The target is a DRBM domain-containing protein from an unclassified Janthinobacterium, possibly just one domain of it.

Target sequence: MSSSNYKYRSLQIEVSLSSYGRGWLAEYSIGGGPFQRCDGRPHRNQELAMNEGKSAAQARVDSMLALTPPLSV

Starting nanobody, numbered sequentially along the chain: QVQLVESGGGLVQAGGSLRLSCAASGSIYGLFFTGWYRQAPGKERELVAAIYRDGITNYADSVKGRFTISRDNAKNTVYLQMNSLKPEDTAVYYCNFVRIDRRTRSIDLYDYWGKGTPVTVSS

Predicted complex (target, then binder):
Amino acid sequence: MSSSNYKYRSLQIEVSLSSYGRGWLAEYSIGGGPFQRCDGRPHRNQELAMNEGKSAAQARVDSMLALTPPLSV
Amino acid sequence: QVQLVESGGGLVQAGGSLRLSCAASGSIYGLFFTGWYRQAPGKERELVAAIYRDGITNYADSVKGRFTISRDNAKNTVYLQMNSLKPEDTAVYYCNFVRIDRRTRSIDLYDYWGKGTPVTVSS
Repeated sequence: MSSSNYKYRSLQIEVSLSSYGRGWLAEYSIGGGPFQRCDGRPHRNQELAMNEGKSAAQARVDSMLALTPPLSV
Repeated sequence: QVQLVESGGGLVQAGGSLRLSCAASGSIYGLFFTGWYRQAPGKERELVAAIYRDGITNYADSVKGRFTISRDNAKNTVYLQMNSLKPEDTAVYYCNFVRIDRRTRSIDLYDYWGKGTPVTVSS
């Protein structure tokens, strides 16, 4: 399994892994937008790369939603 | 209803520059991300450059160092400065704007696309 697609705080997240040398790098997309590569070193383990991608994407969603407060009813 | 109008395309010699603009009609609230995609004949549409609400930018590897995305919120306009153009950059360029509508119990994203502006880079 080299990709995961799920919702976090109502926004779609896709995390995709690619081979990079002897390891794996994660990229992620938020809300169907452009993919962003994680900044860290490649992980030897796919699960660790996937967890890094999910963690990065969720942190970014938190930041963007802080900039987008809900509309009052 | 948001309408996007691209401008600034055309024919240019290799090594030249163009500046693409994409203006949105009316006021845009709730920008999630905006950017430029391109599609050459017989190829799939590909990302060129984008900028998210948090200011983080993305560039295709093939354009890094040559193209710069920017936006002017007061004019509801996104720009793509294209320098050191190559024949491989020949394509129709489409601007994309995604608006986020966040309510107490829901978030909706709305995609808007321009009609495209052709760019031809001659050798």

Every structure here is a computer model, and every binding outcome is predicted from those models rather than measured.

## Design 1: positions 56, 100 and 104

What do I56L, I100A and T104I do to the starting nanobody, our first baseline? The design comes out far behind in the prediction. In the baseline, binder Ile56 in CDR2 rests against target Arg60, while in CDR3 Ile100 meets target Thr68 and Thr104 only grazes the target. Alanine may be too short to reach Thr68, but the variant has no reliable pose to check.

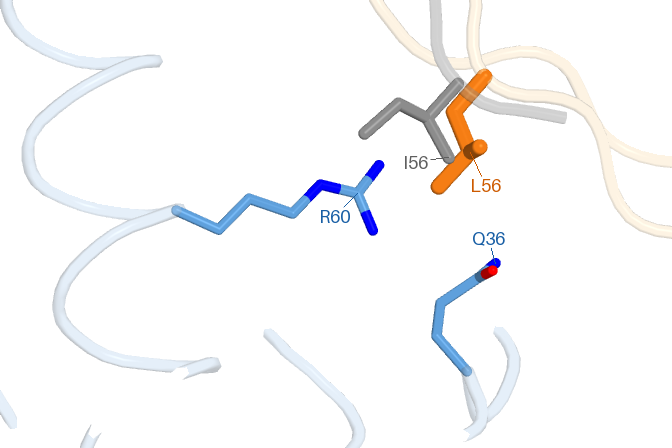
I56L near target Gln36 and Arg60, with the old side chain gray, the new one orange and target residues blue. Here and below, any dashes link polar atoms that lie close in one sampled model; a bond that most other predictions lack is treated as absent in the text.

## Design 2: the CDR1 phenylalanines

How do F32W and F33H fare? The modelled interaction gets weaker. Binder Phe32 sits against a hydrophobic patch of target Leu11, Ile30 and Met64, and the larger tryptophan trades Ile30 for Leu65. His33 keeps target Pro34 but loses Gly33, and binder Tyr52 and Asn58 stop packing on Pro34. The new rings seem to disturb their neighbors' fit.

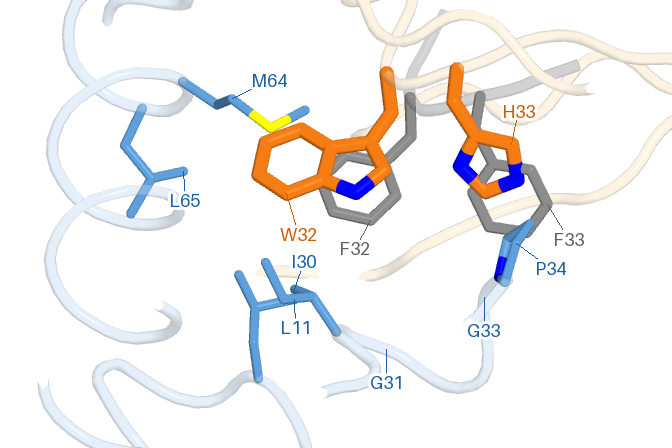
F32W and F33H beside target Leu11, Ile30, Pro34 and Met64.

## Design 3: positions 30, 52 and 58

What happens with G30Y, Y52F and N58V? The design ranks better and becomes the baseline. Binder Tyr52 and Asn58 in CDR2 had hydrogen-bonded to the backbone of target Pro34 and Phe35, respectively, and Asn58 also to Gln36. Now Phe52 simply lies against Pro34 and Met64, and Val58 against Gln36. In CDR1, Tyr30 finds no stable contact here. Those hydrogen bonds appear dispensable, perhaps because they barely repay the cost of displacing water.

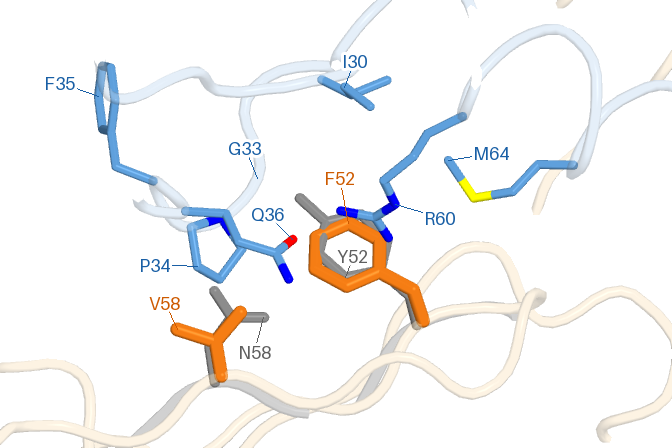
Y52F and N58V around target Pro34, Phe35, Gln36 and Met64.

## Design 4: positions 50 and 103

What about A50I with R103Y? The pair is computed to be favorable and joins the baseline. In CDR2, Ile50 presses on target Pro34, which alanine hardly reached. In CDR3, Tyr103 settles against target Leu71, which arginine only brushed. Binder Arg53 loses its packing on target Thr68. Better coverage of nonpolar side chains could explain the gain, though neither swap is tested alone.

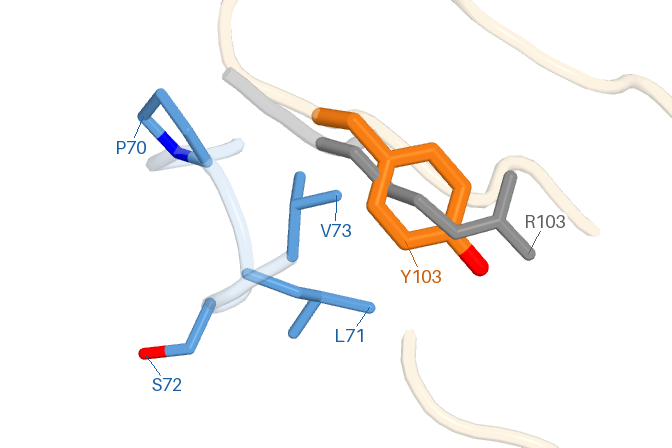
R103Y beside target Pro70 and Leu71.

## Design 5: positions 32, 100 and 104

Where do F32I, I100Q and T104M lead? The result is far inferior by the score, with no dependable pose. Isoleucine lacks the broad ring that binder Phe32 spreads over target Leu11, Ile30 and Met64, and glutamine puts a polar group where Ile100 meets target Thr68. Either could matter, and the swap at the peripheral Thr104 cannot be judged separately.

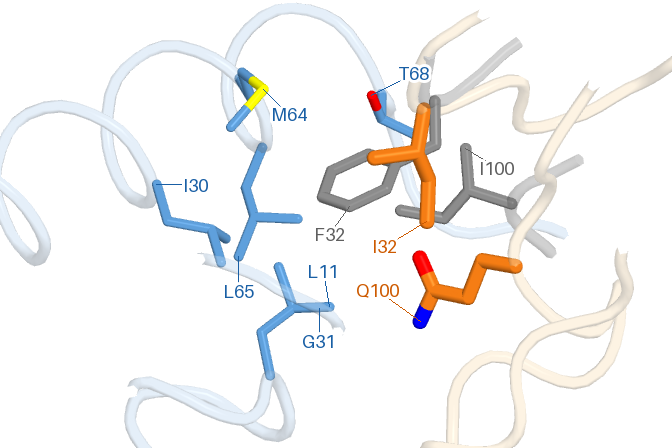
F32I and I100Q, laid onto the baseline pose, near target Leu11, Ile30, Met64 and Thr68.

## Design 6: two CDR3 sites

What is the effect of R102H and T104I? The modelled interaction gets much weaker. Binder Arg102 hydrogen-bonds to the backbone of target Leu65 and Thr68. Histidine keeps the Thr68 bond but loses the Leu65 one, and both it and binder Ile100 stop packing on Thr68. Ile104 stays peripheral. Arginine's reach and hydrogen bonding probably outweigh any repulsion from nearby target Arg9.

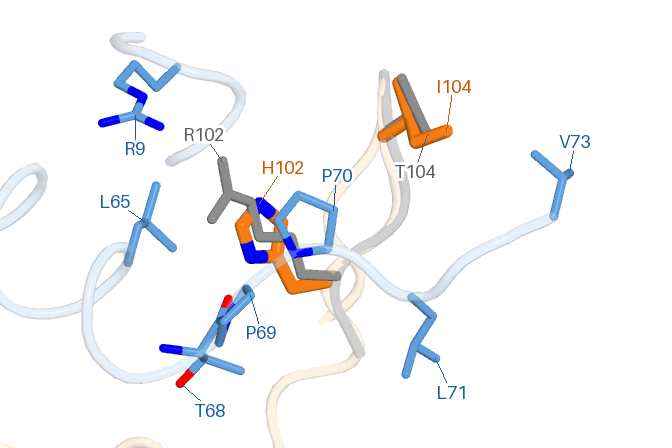
R102H and T104I near target Arg9, Leu65, Thr68 and Pro70.

## Design 7: positions 32 and 52

How does F32I do alongside F52Y? The design ranks far worse, and no trustworthy pose emerges. Binder Phe32 and Phe52 both lean on target Met64. Tyrosine at 52 was compatible with a defined interface in the starting nanobody, so suspicion falls more on losing the ring at 32, although this pair cannot prove it.

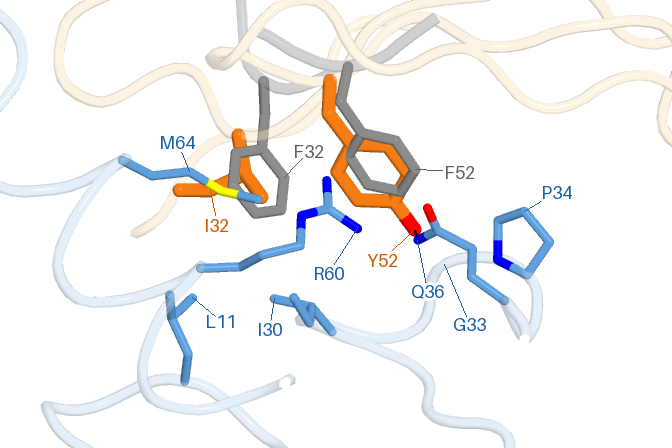
F52Y and F32I near target Leu11, Ile30, Pro34 and Met64.

## Design 8: positions 58 and 102

What follows from V58I and R102K? They are computed to be strongly unfavorable, leaving the pose uncertain. Isoleucine adds bulk where binder Val58 meets target Pro34 and Gln36. Lysine keeps the charge of binder Arg102 but lacks its flat guanidinium group, and so may fail to bridge the backbone of target Leu65 and Thr68.

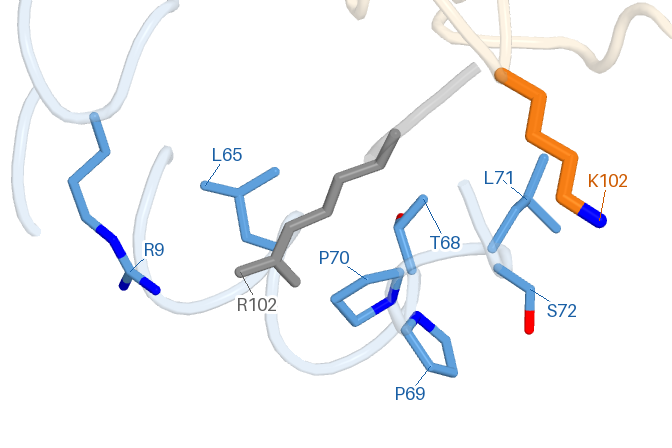
R102K, laid onto the baseline pose, near target Arg9, Leu65 and Thr68.

## Design 9: two glycines

How do Y30G and I56G compare with the baseline? They come out far behind in the prediction. In the current baseline, binder Tyr30 does contact the target, lying against Thr68 and Pro69, while Ile56 leans on target Arg60. Gly30 holds no lasting contact and Gly56 scarcely reaches Arg60. Binder Phe52 picks up target Gln36, apparently too little to replace two side chains.

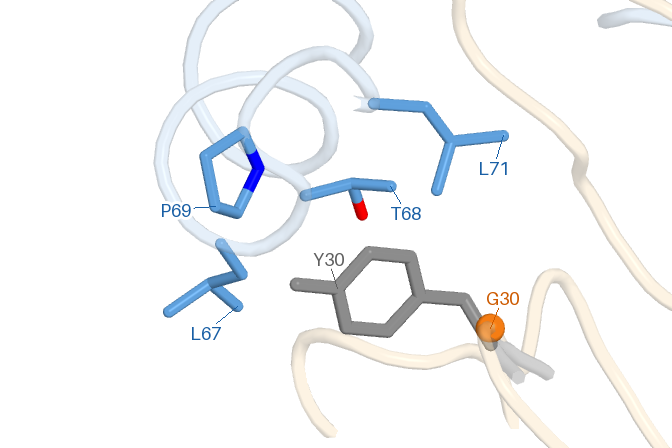
Y30G near target Thr68 and Pro69.

## Design 10: positions 29 and 52

What do Y29D and F52L bring? The design is far inferior by the score and has no well-defined pose. Aspartate puts a charge where binder Tyr29 in CDR1 touches the nonpolar target Leu71. Leucine remains hydrophobic but may not span target Pro34 and Met64 as binder Phe52 does.

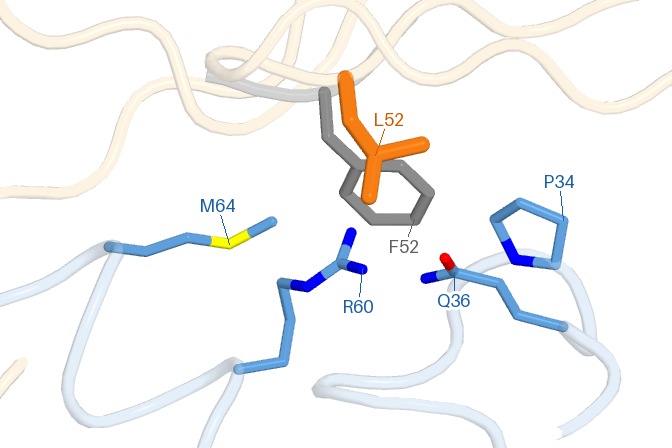
F52L near target Pro34 and Met64.

## Design 11: positions 53, 104 and 109

What happens with R53G, T104Q and L109V? The modelled interaction gets much weaker. Glycine gives up binder Arg53's hydrogen bonds to target Thr68 and the Leu67 backbone. Val109 keeps target Leu11 but loses Gly31, and Gln104 stays at the edge. Binder Ile100 also loses target Thr68, and Ile107 loses Ser10 and Leu11. New contacts from binder Tyr29, Phe33 and Phe52 suggest a shifted fit that does not make up the losses.

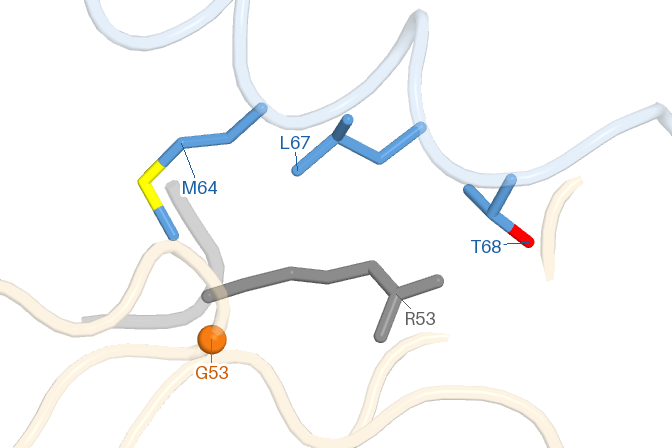
R53G beside target Met64, Leu67 and Thr68.

## Design 12: positions 33, 57 and 107

How do F33Y, T57L and I107L fare? The design ranks far worse, with no reliable pose. Tyrosine adds a hydroxyl where binder Phe33 covers target Gly33 and Pro34. Leucine moves the branch point of Ile107, which nestles against target Ser10, Leu11 and Leu65. Binder Thr57 only skims target Gln36. The contacts do not reveal which swap is responsible.

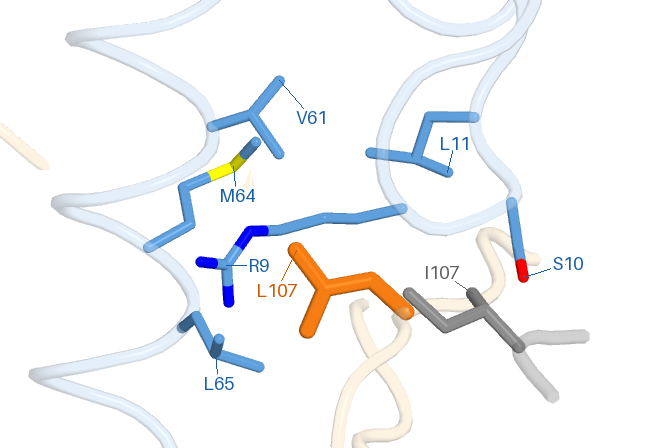
I107L near target Ser10, Leu11 and Leu65.

## Design 13: positions 53, 56 and 104

What about R53V, I56D and T104M? The combination is computed to be highly unfavorable, and its pose is unresolved. Valine cannot supply binder Arg53's side-chain hydrogen bonds around target Leu67 and Thr68. Asp56 might seem a natural partner for target Arg60, but binder Asp54 already forms that salt bridge, and Ile56's packing is sacrificed. Met104 replaces a residue that hardly meets the target.

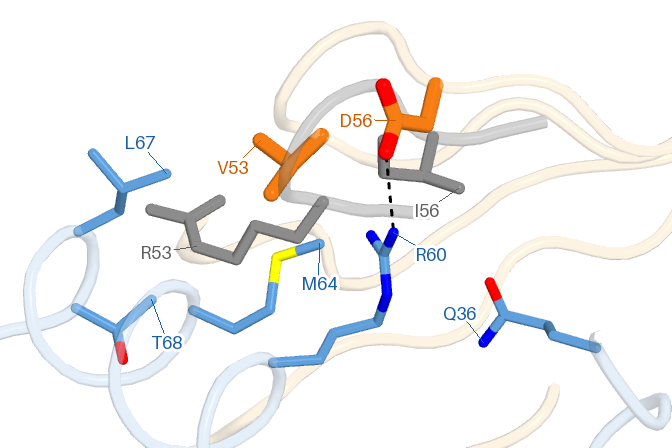
R53V and I56D near target Arg60, Leu67 and Thr68.

## Design 14: positions 30, 102 and 109

Where do Y30K, R102K and L109I leave the design? It comes out far behind in the prediction, without a credible pose. Lysines replace both the binder ring on target Thr68 and Pro69 and the arginine bonded to the target backbone, while isoleucine reshapes the contact with target Leu11 and Gly31. R102K recurs from design 8, making it a suspect, though never in isolation.

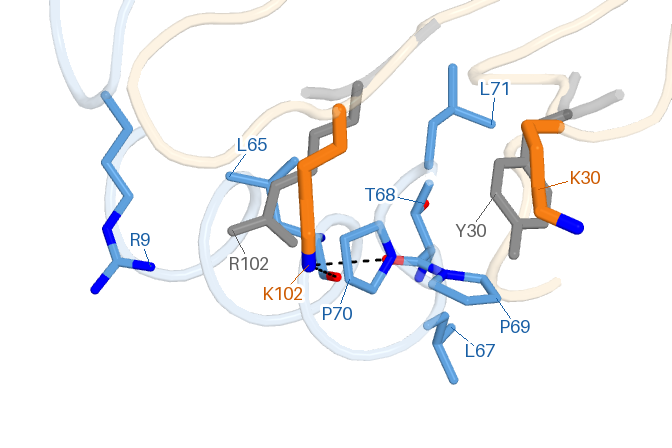
R102K and Y30K near target Leu65, Thr68 and Pro69.

## Design 15: positions 33, 50 and 56

What do F33N, I50L and I56P do? The design ranks much worse and yields no dependable pose. Binder Phe33 and Ile50 both touch target Pro34, so its cover changes twice, once to a small polar residue. Proline may also distort CDR2 where Ile56 meets target Arg60.

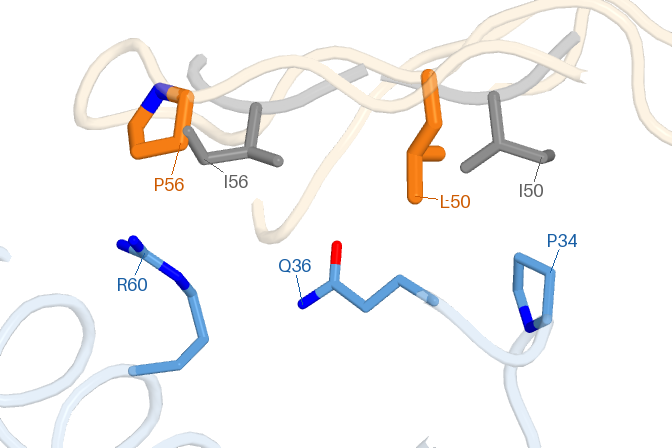
I56P and I50L near target Pro34 and Arg60.

## Design 16: two threonines

How do Y29T and I50T fare? The design is superior by the score and becomes the baseline. Binder Thr50 still rests on target Pro34, while Thr29 only brushes target Leu71, which Tyr29 had packed against. The contacts do not explain the gain, but they suggest that neither position needs a large side chain.

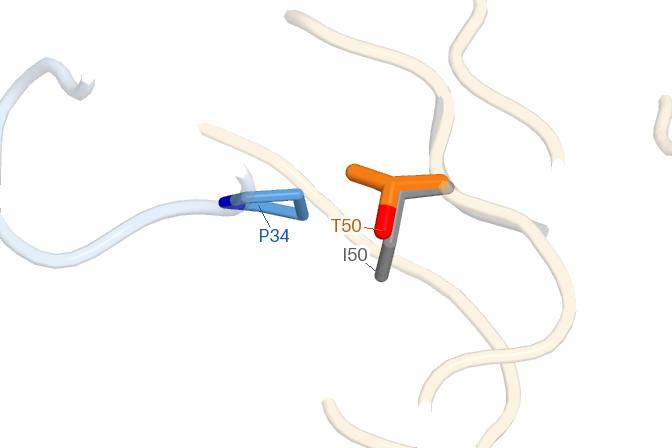
I50T beside target Pro34.

## Design 17: positions 50 and 56

What is the effect of T50G and I56V? The design comes out about level in the prediction, so the baseline stays. Binder Val56 keeps the contact with target Arg60. Gly50 loses target Pro34, but binder Phe33 picks it up in place of Gly33. Binder Phe32 trades target Leu11 for Gly31, and Phe52 gains Gln36. Neighboring rings seem able to compensate for a missing side chain at 50.

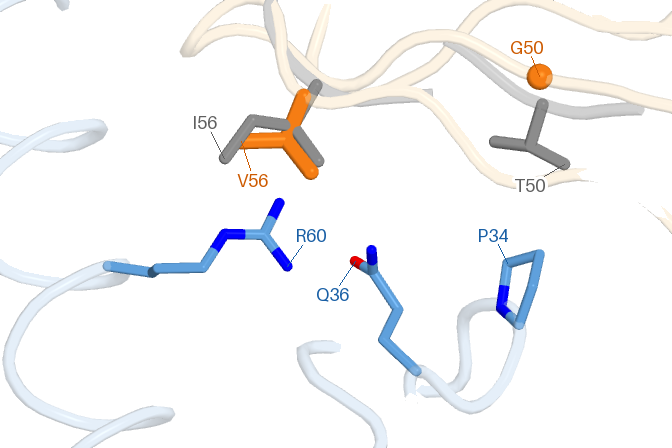
I56V and T50G near target Pro34 and Arg60.

## Design 18: positions 106 and 109

What follows from S106T and L109P in CDR3? The modelled interaction gets far weaker, and the pose is uncertain. Binder Ser106 only grazes target Ser10, whereas Leu109 lies against target Leu11 and Gly31. Proline shortens that reach and constrains the loop's backbone, making it the likelier cause.

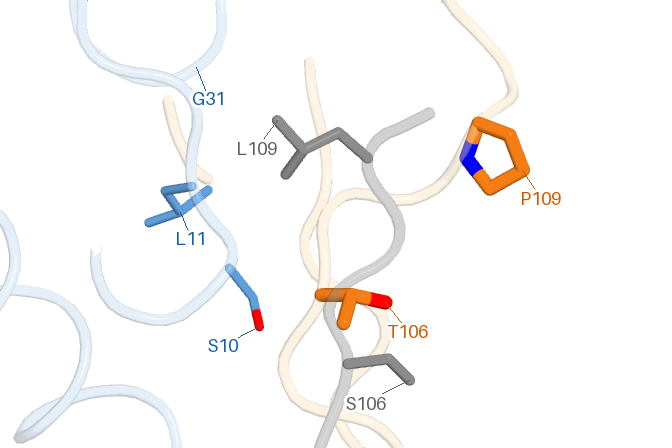
L109P and S106T, laid onto the baseline pose, near target Ser10, Leu11 and Gly31.

## Design 19: positions 54 and 100

How do D54E and I100V compare with the baseline? They are far inferior by the score, with no trustworthy pose. Binder Asp54 forms a salt bridge with target Arg60 and touches Met64, and the longer glutamate may misplace that charge. Valine trims the side chain that meets target Thr68. Both swaps are chemically conservative, so length may matter at one or both sites.

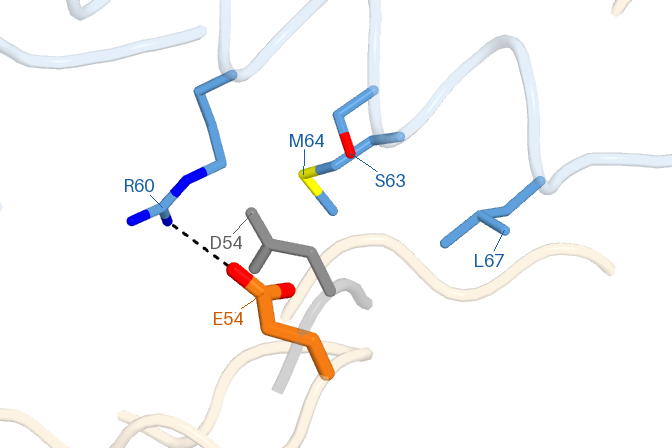
D54E near target Arg60 and Met64.

## What this target wants

The best is design 16, which ranks far better than the start and has a confidently predicted interface. Its net swaps are Y29T, G30Y, A50T, Y52F, N58V and R103Y.

Final sequence: QVQLVESGGGLVQAGGSLRLSCAASGSITYLFFTGWYRQAPGKERELVATIFRDGITVYADSVKGRFTISRDNAKNTVYLQMNSLKPEDTAVYYCNFVRIDRYTRSIDLYDYWGKGTPVTVSS

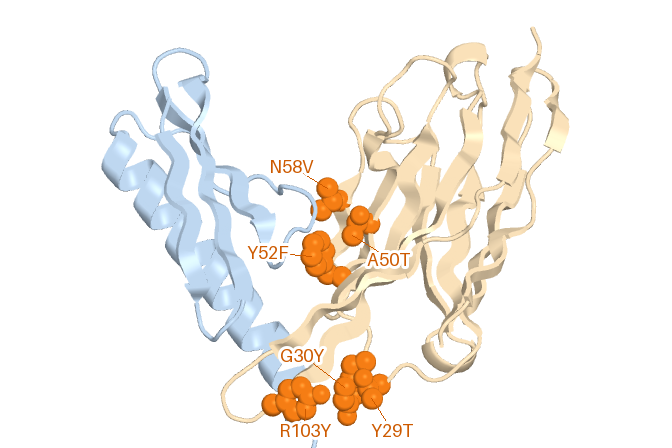
The final complex, with the target pale blue, the binder pale orange and side chains that differ from the start as orange spheres.

The predictions favor a largely hydrophobic interface. Binder Phe32, Ile107 and Leu109 cover the patch around target Leu11, while Phe33, framework Leu47, Phe52 and Val58 line the target loop from Gly33 to Gln36. Near the target's C-terminus, binder Tyr30 and Ile100 meet Thr68, and Tyr103 meets Leu71.

They also favor keeping three charged binder residues: Asp54 for its salt bridge to target Arg60, and Arg53 and Arg102 for hydrogen bonds along target Leu65 to Thr68. Binder position 56 appears to suit isoleucine or valine, and positions 29 and 50 can be small.

The swaps to avoid are those that shrink the ring at binder position 32, replace either of those arginines, alter Asp54, Ile100, Ile107 or Leu109, or put proline at a contact site. Since every design combines swaps, these preferences are inferences about the individual positions.